Q: The target is the cyclophilin TM1367-like domain-containing protein from Thermoprotei, possibly one domain of it. Target sequence: MIVEIVIMDKEDSFLVKLDEEQASIWRNVIPFETELNVWKEEVYFSTPVELKLSKDDLVYRVVPGRVYYWPPGKAMCLFYGLTEAYTPVAPIGQYVGPLTSLRTVESGDKAIVKEHCIYDKYADIVQGLEQRGYLVGTPLSDGTRIIVASKNIGRYRLSFNIYVEDYGYHIESDELLPYLGDYNSIRILHYLKELLKDSRLLRADVSEENSIVITSGINKEDLWNAIEELEQYYPILIKILWNI
The binder is a 64-residue minibinder. Starting design: SKKMRKKLRRKAIYIYQQWRNGKKEEARRMVKELIRKYPGYRERLLRIMAFFFDTPEEFKDLLR

Predicted starting complex, target first:
Amino acid sequence: MIVEIVIMDKEDSFLVKLDEEQASIWRNVIPFETELNVWKEEVYFSTPVELKLSKDDLVYRVVPGRVYYWPPGKAMCLFYGLTEAYTPVAPIGQYVGPLTSLRTVESGDKAIVKEHCIYDKYADIVQGLEQRGYLVGTPLSDGTRIIVASKNIGRYRLSFNIYVEDYGYHIESDELLPYLGDYNSIRILHYLKELLKDSRLLRADVSEENSIVITSGINKEDLWNAIEELEQYYPILIKILWNI
Amino acid sequence: SKKMRKKLRRKAIYIYQQWRNGKKEEARRMVKELIRKYPGYRERLLRIMAFFFDTPEEFKDLLR
Repeated sequence: MIVEIVIMDKEDSFLVKLDEEQASIWRNVIPFETELNVWKEEVYFSTPVELKLSKDDLVYRVVPGRVYYWPPGKAMCLFYGLTEAYTPVAPIGQYVGPLTSLRTVESGDKAIVKEHCIYDKYADIVQGLEQRGYLVGTPLSDGTRIIVASKNIGRYRLSFNIYVEDYGYHIESDELLPYLGDYNSIRILHYLKELLKDSRLLRADVSEENSIVITSGINKEDLWNAIEELEQYYPILIKILWNI
Repeated sequence: SKKMRKKLRRKAIYIYQQWRNGKKEEARRMVKELIRKYPGYRERLLRIMAFFFDTPEEFKDLLR
């Protein structure tokens, strides 16, 4: 079961794949209205769900991209950066797509939490990504349905957006690093360009949000080749970035 | 608009991918057509595409 958190005023939405044991509990209370809160690199909100948890269900250390329940607030918590839980939390699901999408959330944003339905126009692409082991969905981005996907490759989380265009597709990865326009950001960006020099489909880019990202602008027939190249290069790029 | 800028950026990136994959005359045509259709975005589009080129001479070849 995928839950969609919709900020109606912004026409943005965010997706959580619930762990299998959670689906029936949450389906009983969805849809519901809530208000989003931001604390450091975490989005959280109150829910009408009261989970019965033991000490063995609770953890202090959270993983970016994992989704948790915070018992004191009856809250769903989405961690997208280096943050520790205030008090112990229980894992309940996984975020679907690039974590940087959560940076658009502001404290006080009013939201509706509902069951996510795949946009039927994108059903074939969604199925193809699912067959390749991705968590996939079709959230809103500024009023437009897009495709988002994520999966763990070893210890790394690969995630990206796919935009459907008249010429084909545009793929954009999650942020690799902030682009600051300083010596170090520029040097790293040039190094990534060198690592990708032999790639036919991928390029190092700086997004409108000043993130160093990997992008691909392609014809329809190149979609799966581009996904395959991204899976091949991403662990290499991340491993190198972590050793610089 | 912010939405239009992002859409035009994605198109510019697609044009560069055509150029890099050897479709140079098609890329030149698409650049001219894109700038003609959206003249207010000319400098932004050129800046975005120039980012991918190693030398000014290669970039000027696209604009011929």
How does it sit?

A: Its first helix does most of the work. The binder's K6, K7, R9 and R10 form salt bridges with the target's E209, E165, D205 and E165. Farther along, Y14 packs on the target's Y167 and I218 and hydrogen-bonds to N219, while Q17 and R20 hydrogen-bond to the backbone of the loop at S199 to L201. From helix 3, F51 packs on K193, and F52 on R203 and D205. Every structure and every effect discussed here is a computer prediction, with no laboratory binding data behind it.

Q: This design is the first baseline. One candidate makes four replacements: R to F at position 9, Y to T at 14, R to D at 20 and F to S at 51. What happens?

A: R9 bridges D205, hydrogen-bonds to the backbone of V206 and packs on E208; the other three make the contacts just described. The candidate scores far below the baseline, which stays. No reliable binding pose is predicted, so there are no new contacts to read. A likely factor is the loss of positive charge beside acidic residues, but the four replacements can't be separated.

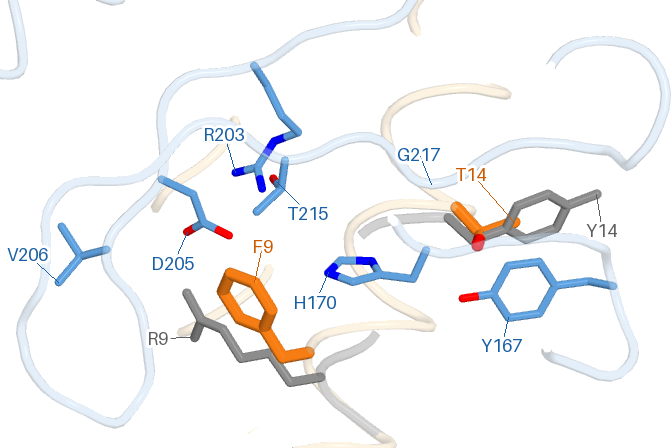
Y14T and R9F laid onto the earlier pose, near the target's Y167, H170, D205 and V206; old side chains are gray, new ones orange and target residues blue. Only one of the repeated predictions is pictured each time, with dashes for its possible hydrogen bonds; the text counts only contacts that most of the models share.

Q: What about F to I at position 52, alone?

A: F52, on helix 3, packs on the target's R203 and D205. With I there, the candidate scores far above the baseline and replaces it. I52 now contacts R203 through a backbone hydrogen bond. Elsewhere, K2 gains a salt bridge with E209 and R5 packs on E208, while R9 loses its bridge to D205 and K11 its packing on Y167. Perhaps the smaller side chain lets the binder settle differently against the acidic pair E208 and E209.

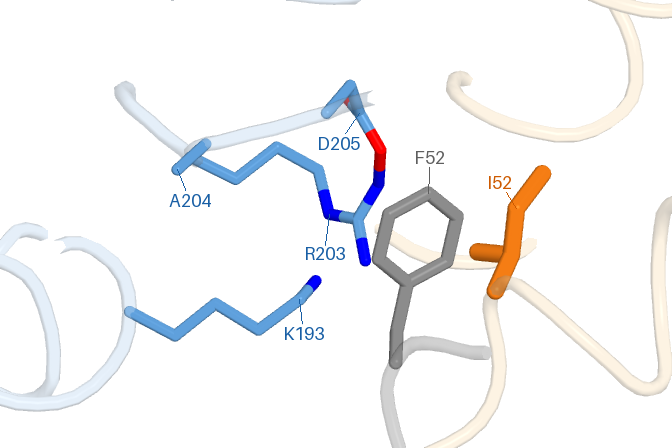
F52I beside the target's K193, R203, A204 and D205.

Q: On the baseline with I52, a candidate combines K to A at position 6, R to L at 10, N to K at 21 and F to A at 51.

A: K6 packs on E208 and bridges E209. R10 packs on Y163 and H170, bridges E165 and makes a backbone hydrogen bond to Y167. N21 only grazes R200, and F51 now packs on V206. Predicted affinity falls a long way, and the baseline holds. The model finds no dependable pose. A and L can't form the salt bridges that K6 and R10 made, which may matter, though the set doesn't show which replacement hurts.

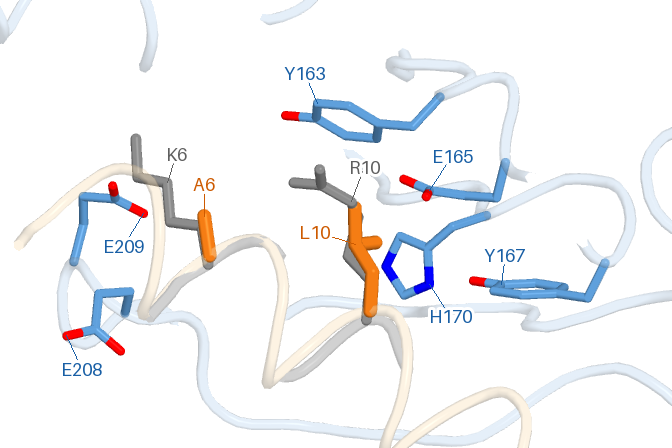
R10L and K6A laid onto the earlier pose, near the target's E165, Y167, E208 and E209.

Q: Another foursome: R to G at position 10, Y to R at 14, R to H at 44 and I to L at 52.

A: R10 has the contacts just listed. Y14 packs on Y167, G217 and I218 and hydrogen-bonds to N219. R44, on helix 3, makes slight contact with E208, and I52 has its backbone bond to R203. The predicted effect is strongly negative, so nothing is carried forward. Again no trustworthy pose emerges. G removes the charge that faced E165, and R removes an aromatic ring from a largely nonpolar spot; either could contribute, and neither is isolated.

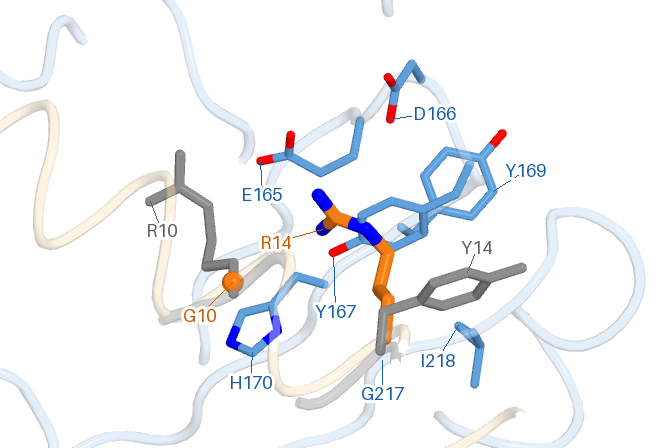
R10G and Y14R laid onto the earlier pose, near the target's E165, Y167, G217 and I218.

Q: Take position 6 by itself, then: K to T.

A: K6 packs on E208 and bridges E209. The candidate scores below the baseline, by a plain margin rather than a collapse, and is dropped. T6 still packs on E208 and hydrogen-bonds to it. R9 picks up salt bridges with E172 and D205, but K2 loses its contacts with E209 and R5 its packing on E208. The likely reason is that T carries no charge to answer E209.

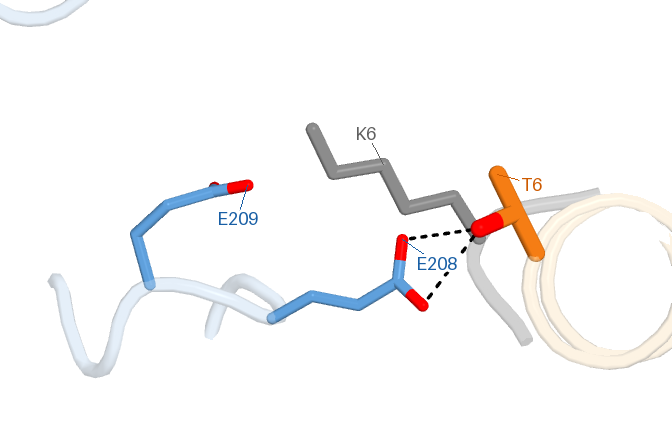
K6T beside the target's E208 and E209.

Q: And K to I at position 6, together with R to D at 9, R to Q at 20 and I to V at 52?

A: K6 has the same acidic partners. R9 now packs on S207 and bridges E208, R20 hydrogen-bonds to the backbone of S199, and I52 bonds to R203 through its backbone. The candidate scores far below the baseline, which stays. Here the binder is placed differently on the target: I6 packs on Y191 and E194, D9 hydrogen-bonds to Y191 and packs on I240, Q20 has only faint contacts, and V52 has no steady one. D at position 9 would put negative charge near E208 in the old pose, a plausible reason for leaving it, but the set is mixed.

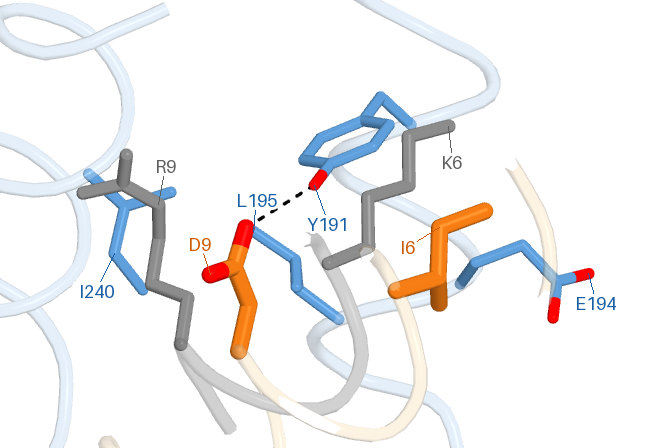
R9D and K6I in the new pose, with the old binder laid on, near the target's Y191, E194, L195 and I240.

Q: Next, R to K at position 5, Y to Q at 14, K to R at 23 and F to P at 51.

A: R5 packs on and bridges E208. Y14 sits against Y167, G217 and I218 with its bond to N219, K23 lies in a binder loop and only brushes N219, and F51 packs on V206. Predicted affinity drops sharply, and the baseline is unchanged. No pose can be relied on. R5K and K23R keep their charge, so suspicion falls more on Q, which lacks an aromatic ring, and on P, which tends to disrupt a helix. That remains an inference.

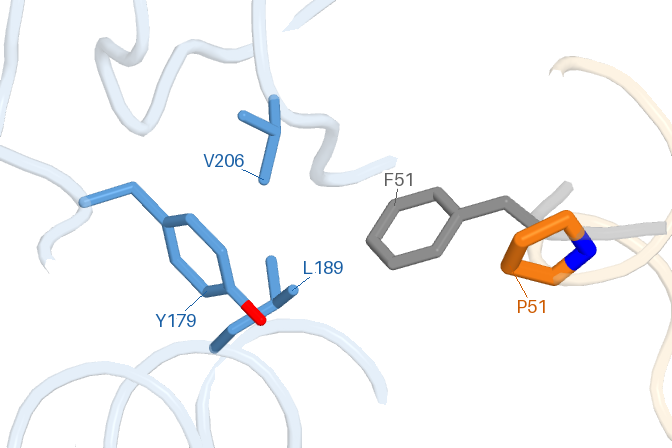
F51P laid onto the earlier pose, near the target's Y179, L189 and V206.

Q: What if Y at position 14 becomes W, with nothing else altered?

A: Y14 has that same packing and the hydrogen bond to N219. The candidate scores level with the baseline, which is kept. W14 reproduces every one of those contacts. Around it, K11 trades its salt bridge with D166 for packing on Y167, F51 gains packing on L189, and Q17 loses its contacts with L201 and G217. W is also aromatic and can also hydrogen-bond, which probably explains the even result.

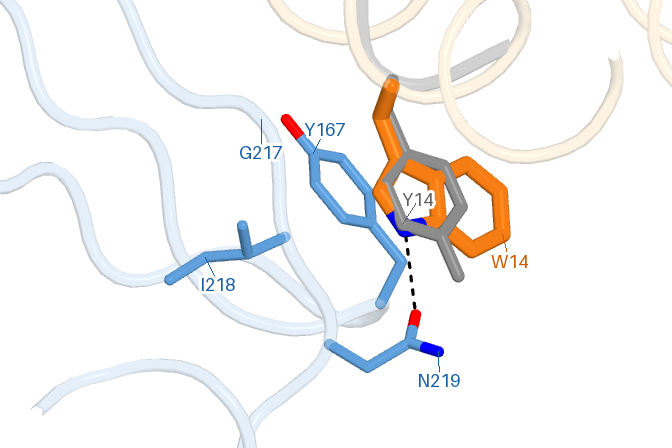
Y14W beside the target's Y167, G217, I218 and N219.

Q: One turn farther along the helix, Q to R at position 17?

A: Q17 hydrogen-bonds to the backbone of L201 and packs on G217. The predicted effect of this single replacement is strongly negative, and Q17 stays. The predicted pose is lost. R is longer and charged, and the target's R200 and R203 are close by, so crowding or repulsion is a reasonable guess.

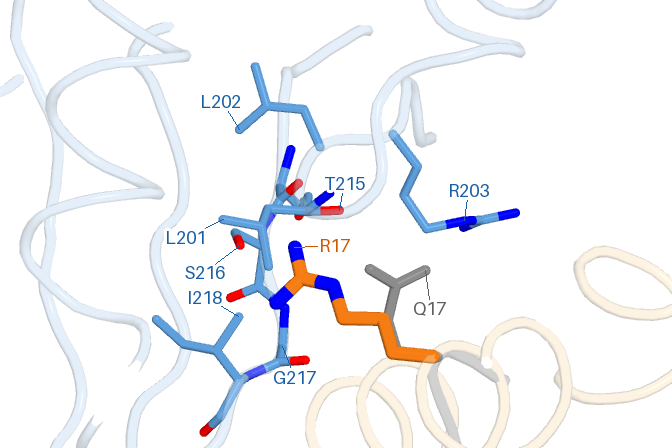
Q17R laid onto the earlier pose, near the target's L201, R203, G217 and I218.

Q: Four at once again: R to K at position 9, K to F at 11, R to M at 20 and N to L at 21.

A: R9 packs on S207 and bridges E208, K11 bridges D166, R20 hydrogen-bonds to the backbone of S199, and N21 touches R200 lightly. This candidate lands far below the baseline, which remains. The model commits to no pose. K9 keeps its charge, but F11 and M20 give up theirs, and F11 can't bridge D166. That may contribute, without being shown separately.

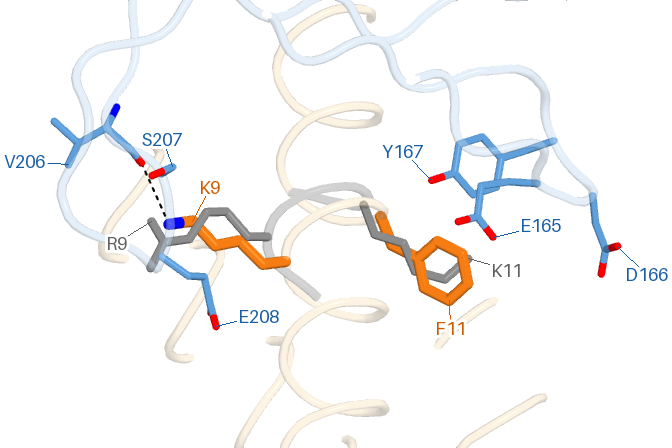
R9K and K11F near the target's D166, Y167, S207 and E208.

Q: Position 13 hasn't come up. I to K there?

A: I13 packs on H170, D205 and T215, on the face of helix 1 turned toward the target. Predicted affinity falls far, and I13 is retained. No convincing pose remains. The likely reason is that a long charged side chain suits this packed spot poorly, even with D205 near.

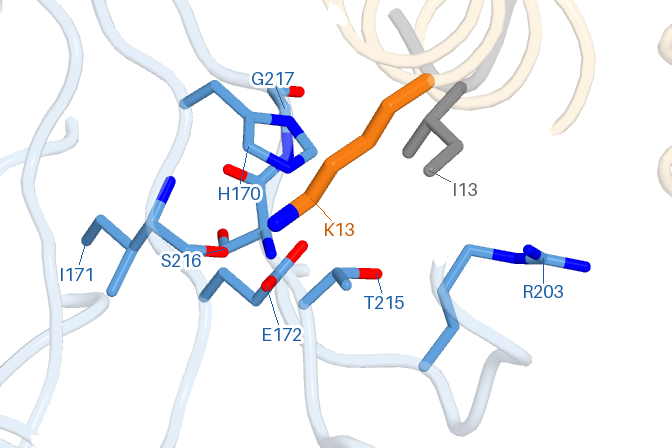
I13K laid onto the earlier pose, near the target's H170, R203, T215 and G217.

Q: And R to D at position 20, this time alone?

A: R20 hydrogen-bonds to the backbone of S199. The candidate scores about the same as the baseline, so R20 stays. D20 packs on R203 and forms a salt bridge with it. Q17 now bonds to the backbone of G217 and N21 to that of R200, while K2 loses E209 and R9 loses S207. The new bridge plausibly offsets what is lost.

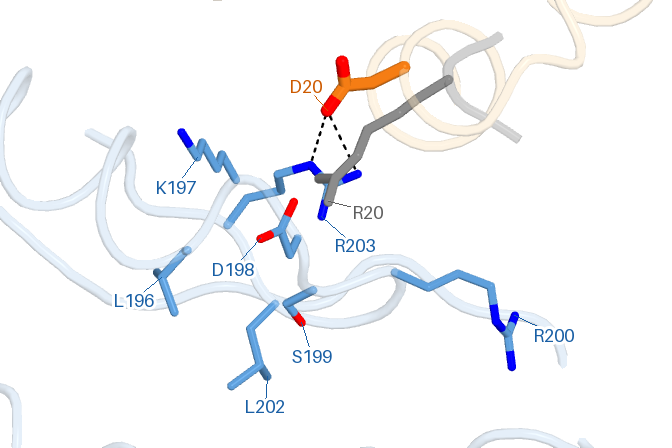
R20D beside the target's K197, S199, R200 and R203.

Q: Its neighbor, N to D at position 21?

A: N21, near the end of helix 1, makes only slight contact with R200. The candidate scores above the baseline and becomes the new one. D21 touches R200 no more than N21 did. K11 gains packing on Y167 and Y14 packing on N219, while Q17 loses L201 and G217. Negative charge near R200 may help, but the contacts don't really account for the gain.

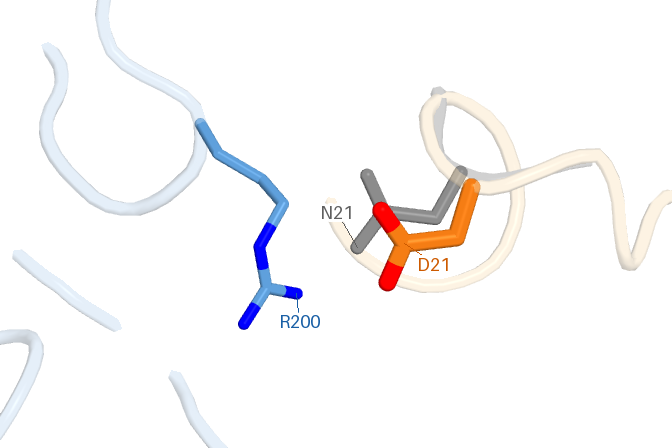
N21D beside the target's R200.

Q: With D21 in the baseline, try K to I at position 6, R to H at 9, I to L at 13 and Y to F at 14.

A: K6 bridges E209. R9 bridges E208 and hydrogen-bonds to the backbone of V206. I13 packs on H170 and T215, and Y14 packs on Y167, I218 and N219 with its bond to N219. The predicted effect is heavily negative, and the baseline stands. No firm pose is predicted. The loss of charge at position 6 is one likely factor. F14 keeps the ring but not the hydroxyl, and its share can't be told apart.

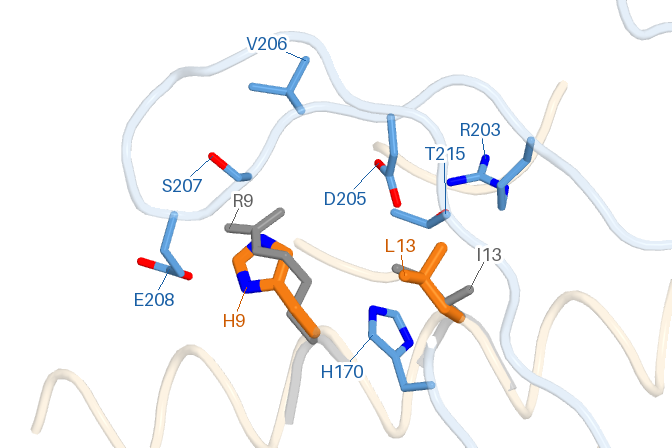
I13L and R9H laid onto the earlier pose, near the target's H170, V206, E208 and T215.

Q: I to V at position 13, alone?

A: I13 packs on H170 and T215. The result is a match for the baseline, which is kept. V13 holds H170 but not T215, and R20 loses a hydrogen bond to the backbone of K197. V is only slightly smaller and just as nonpolar, which fits so small an effect.

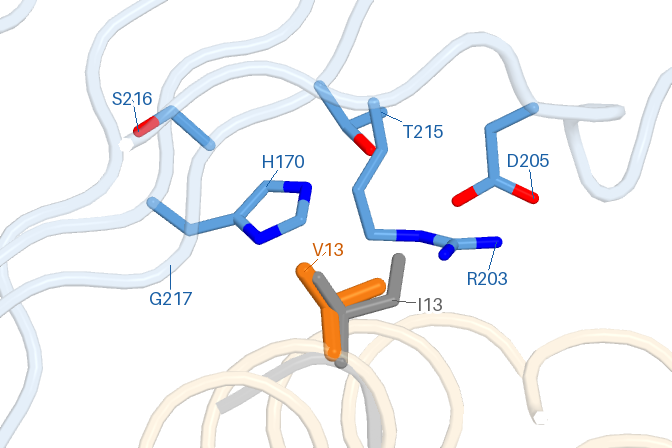
I13V beside the target's H170, D205, T215 and G217.

Q: Back to position 14, with Y to V?

A: Y14 packs on Y167, I218 and N219 and hydrogen-bonds to N219. Predicted affinity falls dramatically, and Y14 stays. The model no longer places the binder with confidence. V is nonpolar, but it has neither the ring nor a group to bond with N219, a likely reason for the failure.

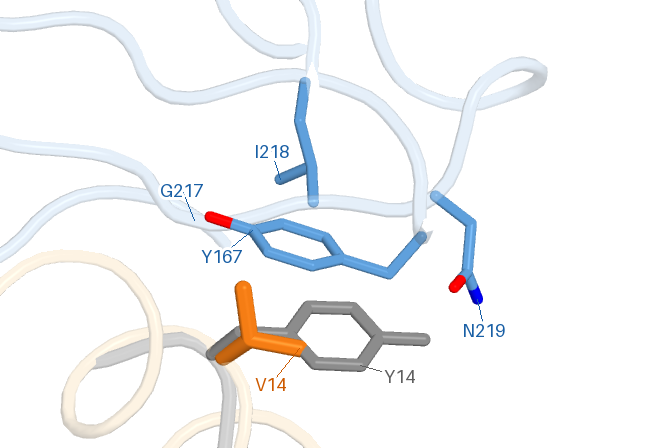
Y14V laid onto the earlier pose, near the target's Y167, G217, I218 and N219.

Q: And Y to S at the same place?

A: The contacts at stake are the same. This candidate also scores far below the baseline, which stands, and again no secure pose is found. S keeps a hydroxyl but is small, so polarity without the ring's bulk seems insufficient.

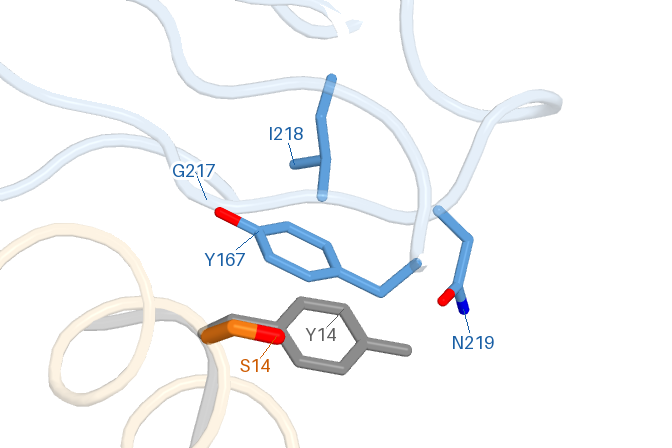
Y14S laid onto the earlier pose, near the target's Y167, G217, I218 and N219.

Q: One more set: I to V at position 13, Y to H at 16, E to K at 26 and R to F at 44.

A: I13 packs on H170 and T215, Y16 packs on R203, E26 on helix 2 has no steady target contact, and R44 bridges E208. The candidate scores above the baseline, and all four replacements are carried forward. V13 packs on H170 and R203, H16 hydrogen-bonds to R203, K26 still touches nothing steadily, and F44 barely meets E208. R20 now bonds to the backbone of L202, though it lies near the like-charged R203. I13V alone made no real difference, so the gain probably comes from the others or the combination; which one is unknown.

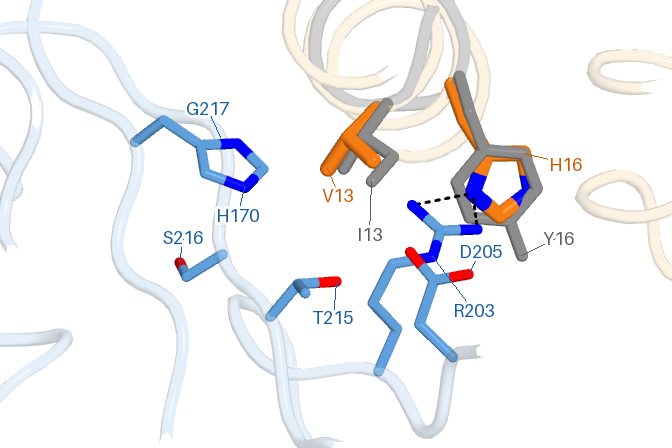
I13V and Y16H beside the target's H170, R203, D205 and T215.

Q: Which design is best overall?

A: That last candidate, which carries F52I, N21D, I13V, Y16H, E26K and R44F. It scores far above the starting design, with a confidently predicted interface. Final design: SKKMRKKLRRKAVYIHQQWRDGKKEKARRMVKELIRKYPGYREFLLRIMAFIFDTPEEFKDLLR

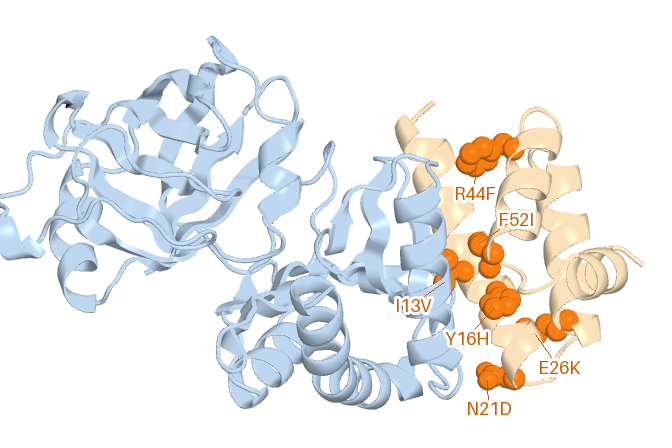
The whole final complex, target pale blue and binder pale orange, with the side chains that differ from the start as orange spheres.

Q: So what does this target want from a binder?

A: The predictions favor a first helix with a basic edge and a small, exact nonpolar center. K2, R5, K6 and R9 face the target's E208 and E209, and R10 and K11 face E165 and D166. Positive charge looks right for this edge, but only K6T tests a loss alone, and it scores plainly lower; the evidence at 9, 10 and 11 comes from mixed sets.

Position 14 needs a large aromatic side chain that can also hydrogen-bond near N219. Y and W do equally well, while V and S each fail alone; F is untested by itself. Position 13 wants a modest nonpolar side chain, I or V, and not K. Position 17 favors Q over R. Position 20 tolerates R or D, since the loop offers both backbone groups and R203.

On helix 3, I at position 52 is strongly favored over F, while L and V appear only in failing sets. F51 packs on L189 and V206 in the final design, and its replacements by S, A and P were likewise never tested alone. D21 helps for reasons the contacts leave unclear. Above all, the predictions advise against removing the ring at position 14 or putting a long charged side chain at 13 or 17.